The binder covers a largely hydrophobic face of its target, a Roadblock/LAMTOR2 domain-containing protein from Allomyces macrogynus, where a helix runs beside the edge of a β-sheet. The binder, a 63-residue miniprotein, lays its own helix across this face and pairs its third strand with the sheet. All structures and outcomes here are computed predictions, and none rests on a binding measurement.

Target: MLKPKALGQVLASVCSGGVHTALVMNMEGGLLAFSGPSERDAVLHAAMATNAWTVYEKNGTPMRSILVEIESGAVLTVRVTPSLALCLISDESIELGILRQKGFTLAAYLEAPLKQIQA

Starting binder: QEVEVKITRDGKVKFKGPPDKSSKAILKIALIYFNFFKKDLGKDPKYVIVRIDLYPKPEKKNN

Modelled complex:
Amino acid sequence: MLKPKALGQVLASVCSGGVHTALVMNMEGGLLAFSGPSERDAVLHAAMATNAWTVYEKNGTPMRSILVEIESGAVLTVRVTPSLALCLISDESIELGILRQKGFTLAAYLEAPLKQIQA
Amino acid sequence: QEVEVKITRDGKVKFKGPPDKSSKAILKIALIYFNFFKKDLGKDPKYVIVRIDLYPKPEKKNN
Repeated sequence: MLKPKALGQVLASVCSGGVHTALVMNMEGGLLAFSGPSERDAVLHAAMATNAWTVYEKNGTPMRSILVEIESGAVLTVRVTPSLALCLISDESIELGILRQKGFTLAAYLEAPLKQIQA
Repeated sequence: QEVEVKITRDGKVKFKGPPDKSSKAILKIALIYFNFFKKDLGKDPKYVIVRIDLYPKPEKKNN
């Protein structure tokens, strides 16, 4: 039950200081929730992050996060539960250490609520 | 523990970090994102850097 509205508000709360999009996805490429200017882009990011995650974990080493940087911004994907991940997308204005801090802090906060959903 | 690869637009590749037993996988991820930014998001990046953070060793033998 809980509240899809609360999850959206939490995602919106991290969209500041250079982060413009936040989303939660399953490991099958599905977008469960997002906040940001473009649902289309959020859907595409979920699919690409899942693809990347699958490629790496095929080698047997579990990942905690992937950080992808280009000159105009960054994409951070952090595991939240065995089946769910959080993805934050930023412009170039945020320091990457701060982006990581936002991502890991939010992932830790969401772990318990999101475990209820995956059951 | 962190593993890093950088790919520039001209095809140069640079790895950083401790042992890279998954270097082909991280390179593939960087190429996936290079094409994603260019073809799907309309960016034209000069480089892509991928950093992967790993959990400690698997715990399958411990309690």

Each variant is compared with the parent sequence, the best design so far. Edited residues always belong to the binder, and the residues they contact belong to the target.

What happens with Glu2 to Gln, Phe36 to Asn, Tyr47 to Thr and Leu54 to Ser? Glu2 forms a salt bridge with Arg100, Phe36 covers Leu44, His45 and Met48, Tyr47 meets Ile70 and Glu71, and Leu54 meets Tyr56 and Thr61. Predicted binding is about unchanged, so the parent sequence stays. The salt bridge goes and Asn36 reaches only Met48, but new hydrogen bonds, Thr47 to Glu71 and Ser54 to Tyr56, may compensate.

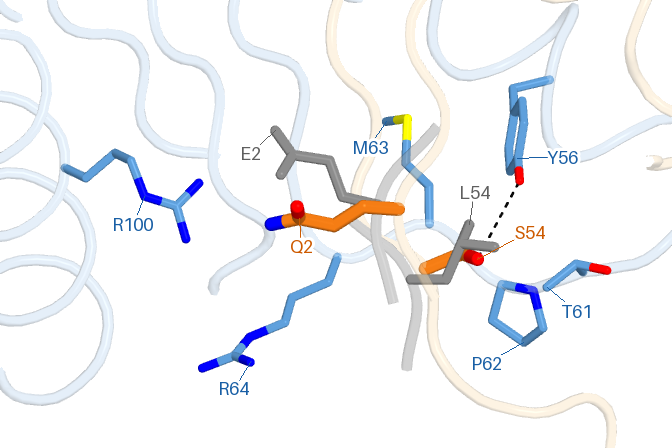
Leu54 to Ser and Glu2 to Gln with target Tyr56, Thr61 and Arg100, showing old side chains in gray, new ones in orange and target residues in blue. Each close-up shows one of several predicted models, with close polar atoms joined by dashes; the text goes by what most predictions agree on, which may be fewer bonds.

How do Lys21 to Tyr, Lys28 to His, Phe36 to Met and Pro45 to Gln fare? Lys21 grazes Thr61, Lys28 rests on Val55, Phe36 on the target helix and Pro45 on Ile70. This variant underperforms in silico. Gln45 adds hydrogen bonds to Glu71 and Ser72, but Met36 keeps only Met48, and binder Phe37 leaves Val68 and Val75. Lost hydrophobic packing probably outweighs the polar gains.

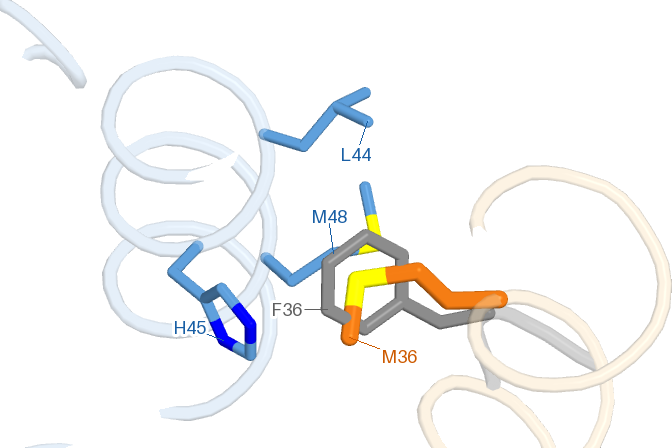
Phe36 to Met beside target Leu44, His45 and Met48.

What about Phe36 to Gln with Asp53 to Glu? Phe36 lies along the target helix, while Asp53 pairs its backbone with Arg64 and Ser65 and forms a salt bridge with Arg64. The variant is level with the parent sequence in silico and is not kept. The longer Glu53 also reaches Arg100, perhaps offsetting Gln36's loss of Leu44 and His45.

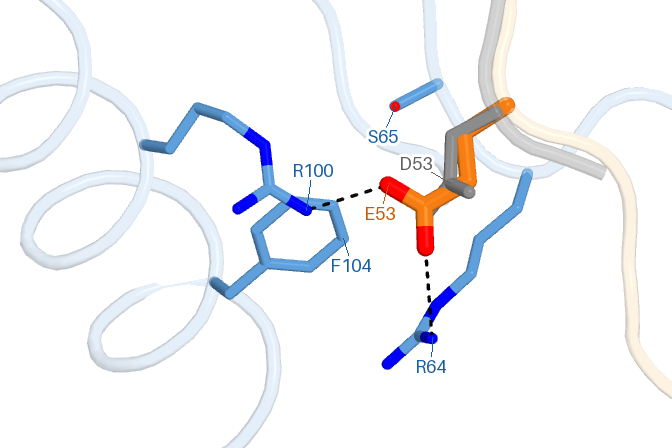
Asp53 to Glu with target Arg64, Ser65 and Arg100.

What follows from Lys21 to Tyr, Ile49 to Val, Ile52 to Glu and Leu54 to Pro? Lys21 is near Thr61, Ile49 pairs with Glu69, Ile52 nestles among Tyr56, Met63 and Ile66, and Leu54 touches Tyr56 and Thr61. Predicted binding is far worse. The binder shifts, Tyr21 meets Tyr56, and the edited strand positions lose steady contact. A charge in a hydrophobic site and a proline, which cannot donate a backbone hydrogen bond, plausibly disrupt the strand.

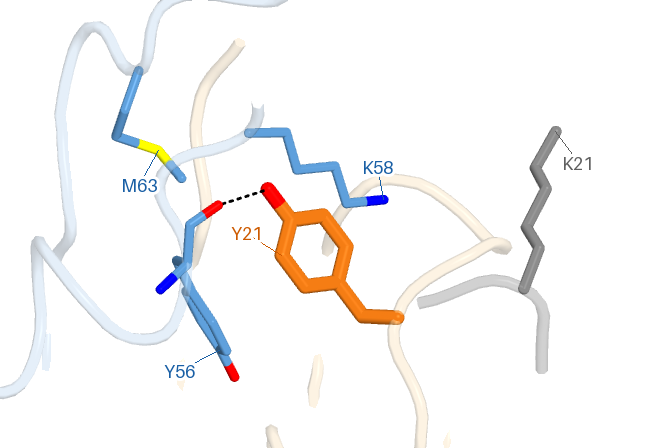
Lys21 to Tyr near target Tyr56, Lys58 and Met63, with the old binder laid onto the new pose.

How does the binder respond to Ile29 to Tyr and Lys46 to Val? Ile29 sits against Ala52, Val55 and Tyr56, and Lys46 against Glu71. It is predicted to bind worse. Val46 keeps Glu71, but Tyr29 trades Val55 and Tyr56 for Ile66 and Val68, suggesting that the ring is too large for the original niche.

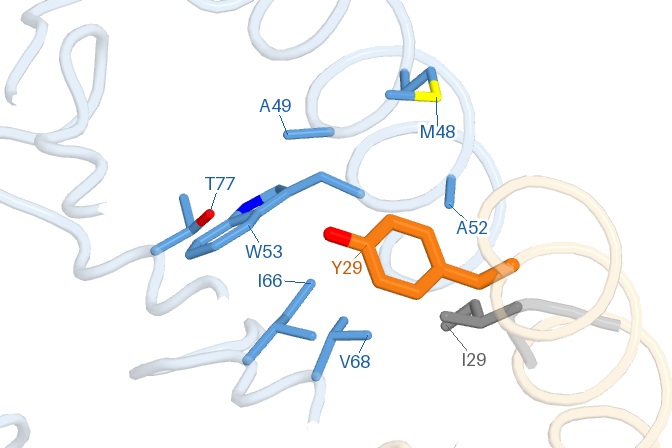
Ile29 to Tyr among target Ala52, Ile66 and Val68.

Where do Tyr33 to Val and Pro45 to Asn lead? Tyr33 spans Met48 and Val68, and Pro45 lies on Ile70. The pair underperforms in silico. Asn45 gains hydrogen bonds to the backbone of Glu71 and Ser72, but Val33 no longer reaches Met48. Valine is probably too short to bridge the target's helix and sheet.

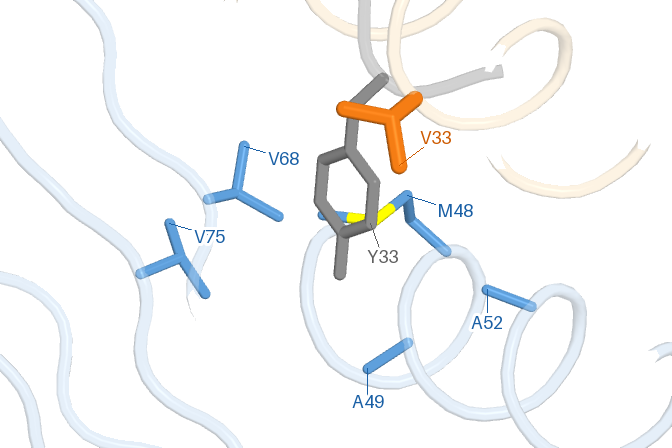
Tyr33 to Val with target Met48 and Val68.

What is the effect of Leu41 to Tyr and Pro45 to Lys? Leu41 only brushes Asp41 and His45, while Pro45 contacts Ile70. This variant is predicted to bind far worse. Both new side chains turn to Glu71, Ile70 loses its contacts with binder positions 45 and 47, and binder Asp44 comes close to the like-charged Glu71. The loop seems to have lost its seat.

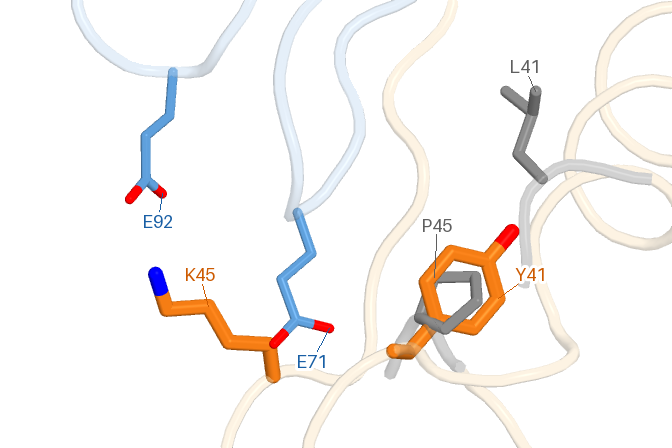
Pro45 to Lys and Leu41 to Tyr near target Glu71 and Glu92, with the old binder laid onto the new pose.

How do Lys46 to Val, Tyr47 to Arg, Arg51 to Leu and Leu54 to Tyr compare? Lys46 and Tyr47 flank Glu71, with Tyr47 also on Ile70; Arg51 pairs with Leu67 and forms a salt bridge with Glu69; Leu54 adjoins Tyr56 and Thr61. The set underperforms badly in silico. Tyr54 adds Met63 and a hydrogen bond to Tyr56, but Arg47 makes only glancing contact, the salt bridge disappears and binder Pro45 leaves Ile70. Loosening at that end of the strand may be responsible.

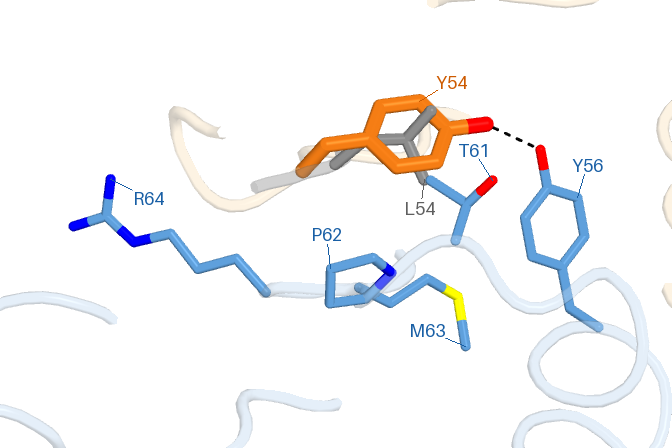
Leu54 to Tyr with target Tyr56, Thr61 and Met63.

What comes of Pro45 to Tyr and Leu54 to Asp, which replace contacts with Ile70 and with Tyr56 and Thr61, respectively? The prediction is for worse binding. Asp54 keeps both neighbours and hydrogen-bonds to Tyr56, whereas Tyr45 abandons Ile70 and just skims Glu71. Either the lost packing or a charge beside hydrophobic residues could be the cost.

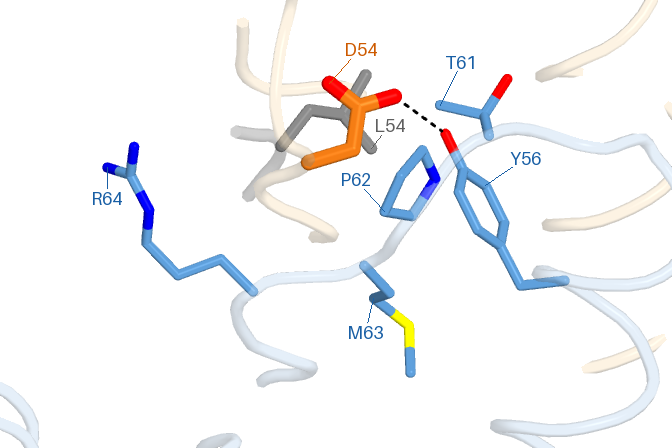
Leu54 to Asp with target Tyr56, Thr61 and Met63.

What if the edits are Ile29 to Met, Phe37 to Leu, Asp53 to Ser and Leu54 to Asp? Ile29 and Leu54 both meet Tyr56, Phe37 covers Val68, Ile70 and Val75, and Asp53 engages Arg64. The variant underperforms in silico. Met29 leaves Val55 and Tyr56, Leu37 retains only Ile70, Ser53 loses the salt bridge and Asp54 drifts off Tyr56. The penalty is probably shared.

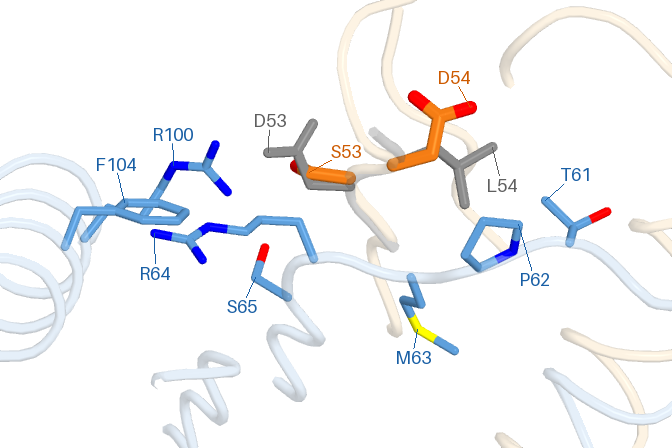
Asp53 to Ser and Leu54 to Asp near target Pro62, Arg64 and Ser65.

How does a helix with Ile26 to Trp, Ile32 to Val, Tyr33 to His and Phe36 to Arg perform? Ile26 grazes Tyr56, Ile32 grazes Met48, Asn51 and Val55, and Tyr33 and Phe36 share Met48. It is predicted to bind worse. Trp26 settles against Tyr56 and His33 keeps Met48 and Val68, but Arg36 holds only Met48 and binder Phe37 loses Val75. The more polar helix may suit this greasy surface less well.

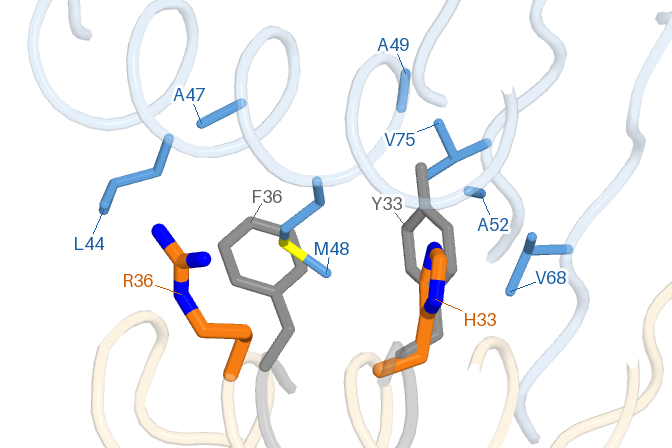
Tyr33 to His and Phe36 to Arg with target Leu44, Met48 and Val68.

What do Glu2 to Asp, Phe37 to Glu, Pro45 to His and Val50 to Tyr do? The old residues contact, in order, Arg100; Val68, Ile70 and Val75; Ile70; and Ile66 and Val68. Predicted binding is far worse. The binder cannot be placed reliably, so its new contacts are unknown. Burying glutamate on a hydrophobic patch and crowding the sheet with tyrosine are plausible causes.

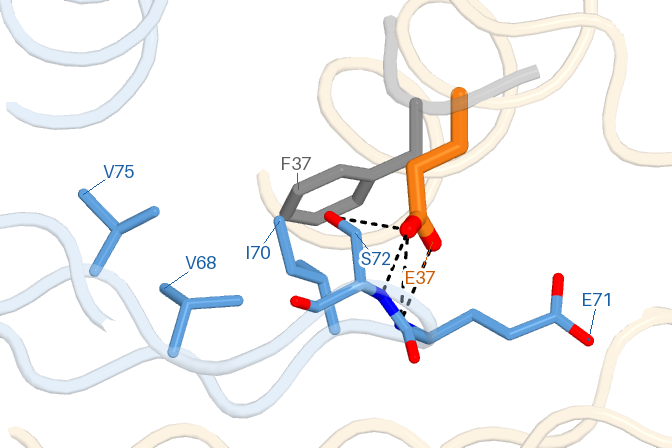
Phe37 to Glu with target Val68, Ile70 and Val75.

And Glu2 to Tyr, Lys21 to His, Phe37 to Trp and Val50 to Met? Glu2 engages Arg100, Lys21 skims Thr61, and Phe37 and Val50 share Val68 on the sheet. This combination underperforms in silico. Tyr2 finds no lasting partner, Trp37 loses Val75 and Met50 loses Ile66. Hydrophobic character alone seems insufficient here, as the larger side chains contact less of the sheet.

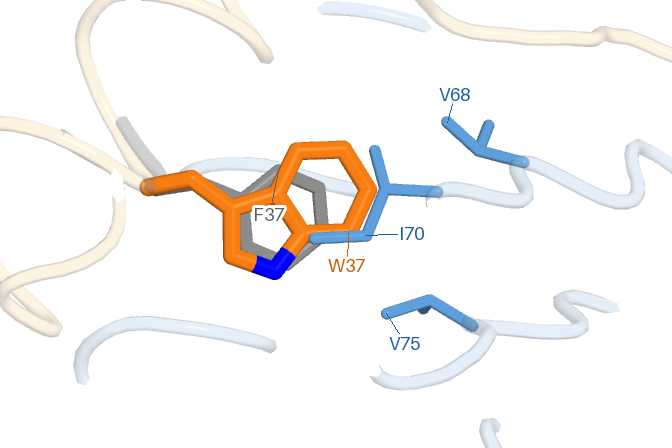
Phe37 to Trp with target Val68, Ile70 and Val75.

What results from Ile32 to Leu, Arg51 to Asn, Ile52 to Leu and Tyr55 to Ile? Ile32 hovers near Met48, Arg51 bridges to Glu69, Ile52 sits among Tyr56, Met63 and Ile66, and Tyr55 touches Pro62, Met63, Arg64 and Arg79. The variant outperforms in silico and becomes the parent sequence. Leu32 now rests on Met48, Asn51 hydrogen-bonds to Arg100, Leu52 keeps the same neighbours, and Ile55 adds a backbone hydrogen bond with Pro62. Longer strand pairing and snugger packing may both help, though no edit is tested alone.

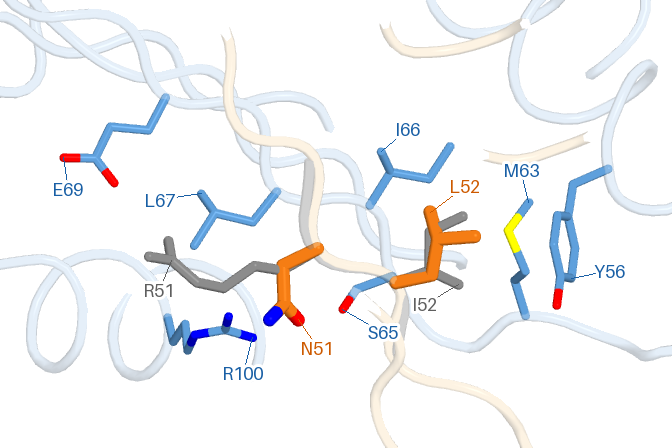
Ile52 to Leu and Arg51 to Asn with target Tyr56, Met63, Ile66, Glu69 and Arg100.

How does this parent sequence take Asp40 to Ser, Lys43 to Leu, Asn51 to Asp and Leu54 to Glu? Asp40 lightly contacts Arg40 and Leu44, Lys43 skirts Ile70 and Ser72, Asn51 bonds to Leu67 and Arg100, and Leu54 meets Tyr56, Thr61 and Met63. The variant underperforms by a wide margin in silico. No dependable binding position emerges, so contacts cannot explain the result, though new negative charges on the pairing strand are suspects.

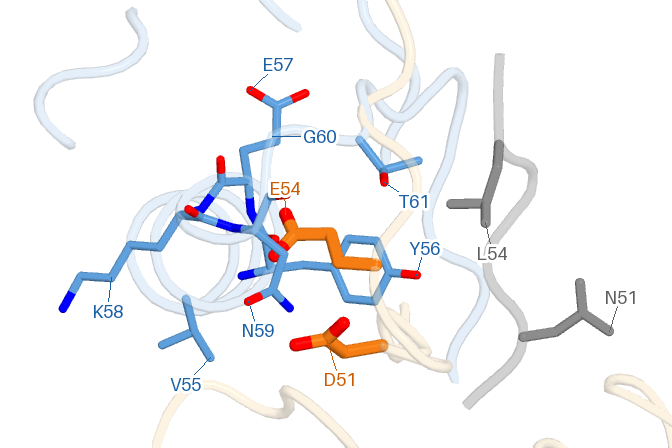
Asn51 to Asp and Leu54 to Glu, with target Tyr56, Glu57 and Thr61 drawn and the variant laid onto the earlier design's pose.

What about Ile49 to Asn with Asn51 to Asp? Ile49 both pairs with and leans on Glu69, and Asn51 hydrogen-bonds to Arg100. The pair is predicted to bind worse. Backbone pairing survives and Asp51 forms a salt bridge with Arg100, but Asn49 loses the side-chain packing and binder Leu32 leaves Met48. Asparagine's weaker preference for strands may contribute, as may an acid near target Glu69.

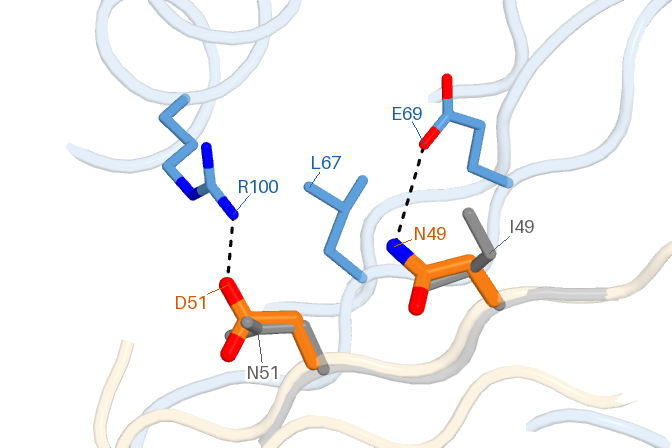
Asn51 to Asp and Ile49 to Asn with target Leu67, Glu69 and Arg100.

How do Pro18 to Val and Ile29 to Val fare? Pro18 has no regular contact with the target, and Ile29 touches Ala52, Val55 and Tyr56. Predicted binding is better, and both edits enter the parent sequence. Val29 keeps Ala52 and Val55, while binder Ile26 takes up Tyr56, Leu32 moves from Met48 to Val55 and Lys57 reaches Pro62. The smaller side chain may let the helix settle, although Val18, still away from the target, could act through the fold.

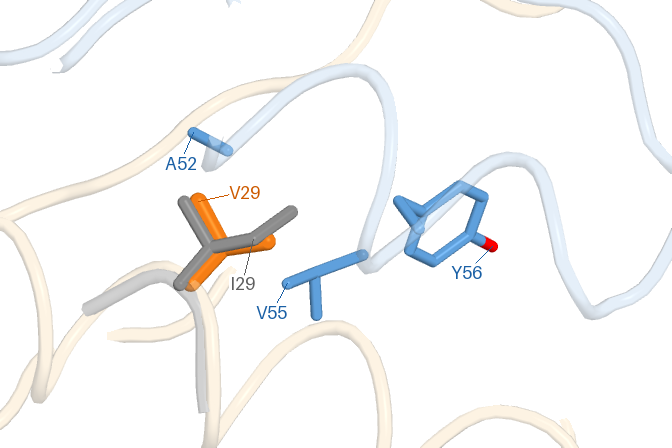
Ile29 to Val with target Ala52, Val55 and Tyr56.

What happens with Leu41 to Met and Asn51 to Arg, where Leu41 now touches His45 and Asn51 bonds to Arg100? Predicted binding is about the same, and neither edit is kept. Met41 adds Asp41 and Leu44, and Arg51 restores the Glu69 salt bridge, while binder Leu32 loses Val55 and Leu54 loses Met63. These changes appear to balance.

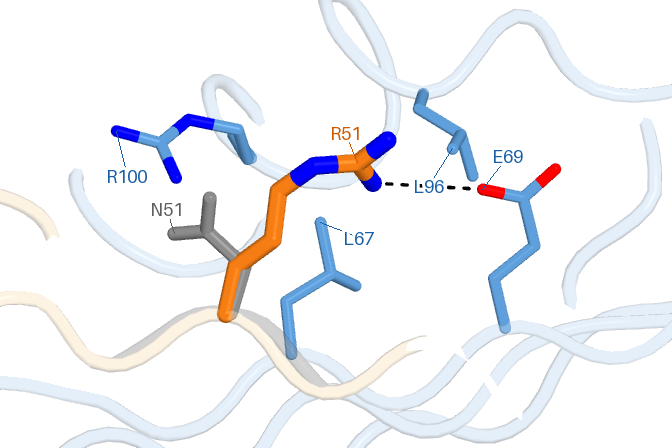
Asn51 to Arg with target Leu67, Glu69 and Arg100.

The best design overall carries Pro18 to Val, Ile29 to Val, Ile32 to Leu, Arg51 to Asn, Ile52 to Leu and Tyr55 to Ile. It is predicted to bind better than the start, through a confidently modelled interface.

Final binder: QEVEVKITRDGKVKFKGVPDKSSKAILKVALLYFNFFKKDLGKDPKYVIVNLDLIPKPEKKNN

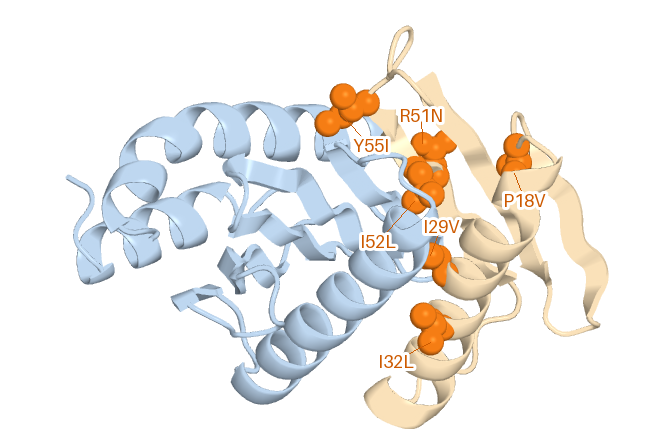
The whole final complex, with the target pale blue, the binder pale orange and side chains that differ from the start as orange spheres.

The predictions favor a binder strand, positions 49 to 55, that pairs with the target's edge from Glu69 to Pro62. Along it they favor β-branched hydrophobics at 49, 50 and 55, and leucine at 52 against target Tyr56, Met63 and Ile66. Position 51 accepts asparagine facing target Arg100 or arginine facing Glu69, and 53 suits an acid beside target Arg64.

On the binder helix, they favor a compact residue at 29 against target Ala52 and Val55, leucine at 32, tyrosine at 33 spanning Met48 and Val68, and phenylalanine at 37 over Val68, Ile70 and Val75. Proline at 45 covers target Ile70, and every variant replacing it underperforms in silico. Positions 2 and 36 look more forgiving.

With edits always made in groups, these preferences remain inferences. They argue against bulk at 29, 37 or 50, acids at 37, 52 or 54, proline within the pairing strand, and giving up hydrophobic packing for extra polar contacts.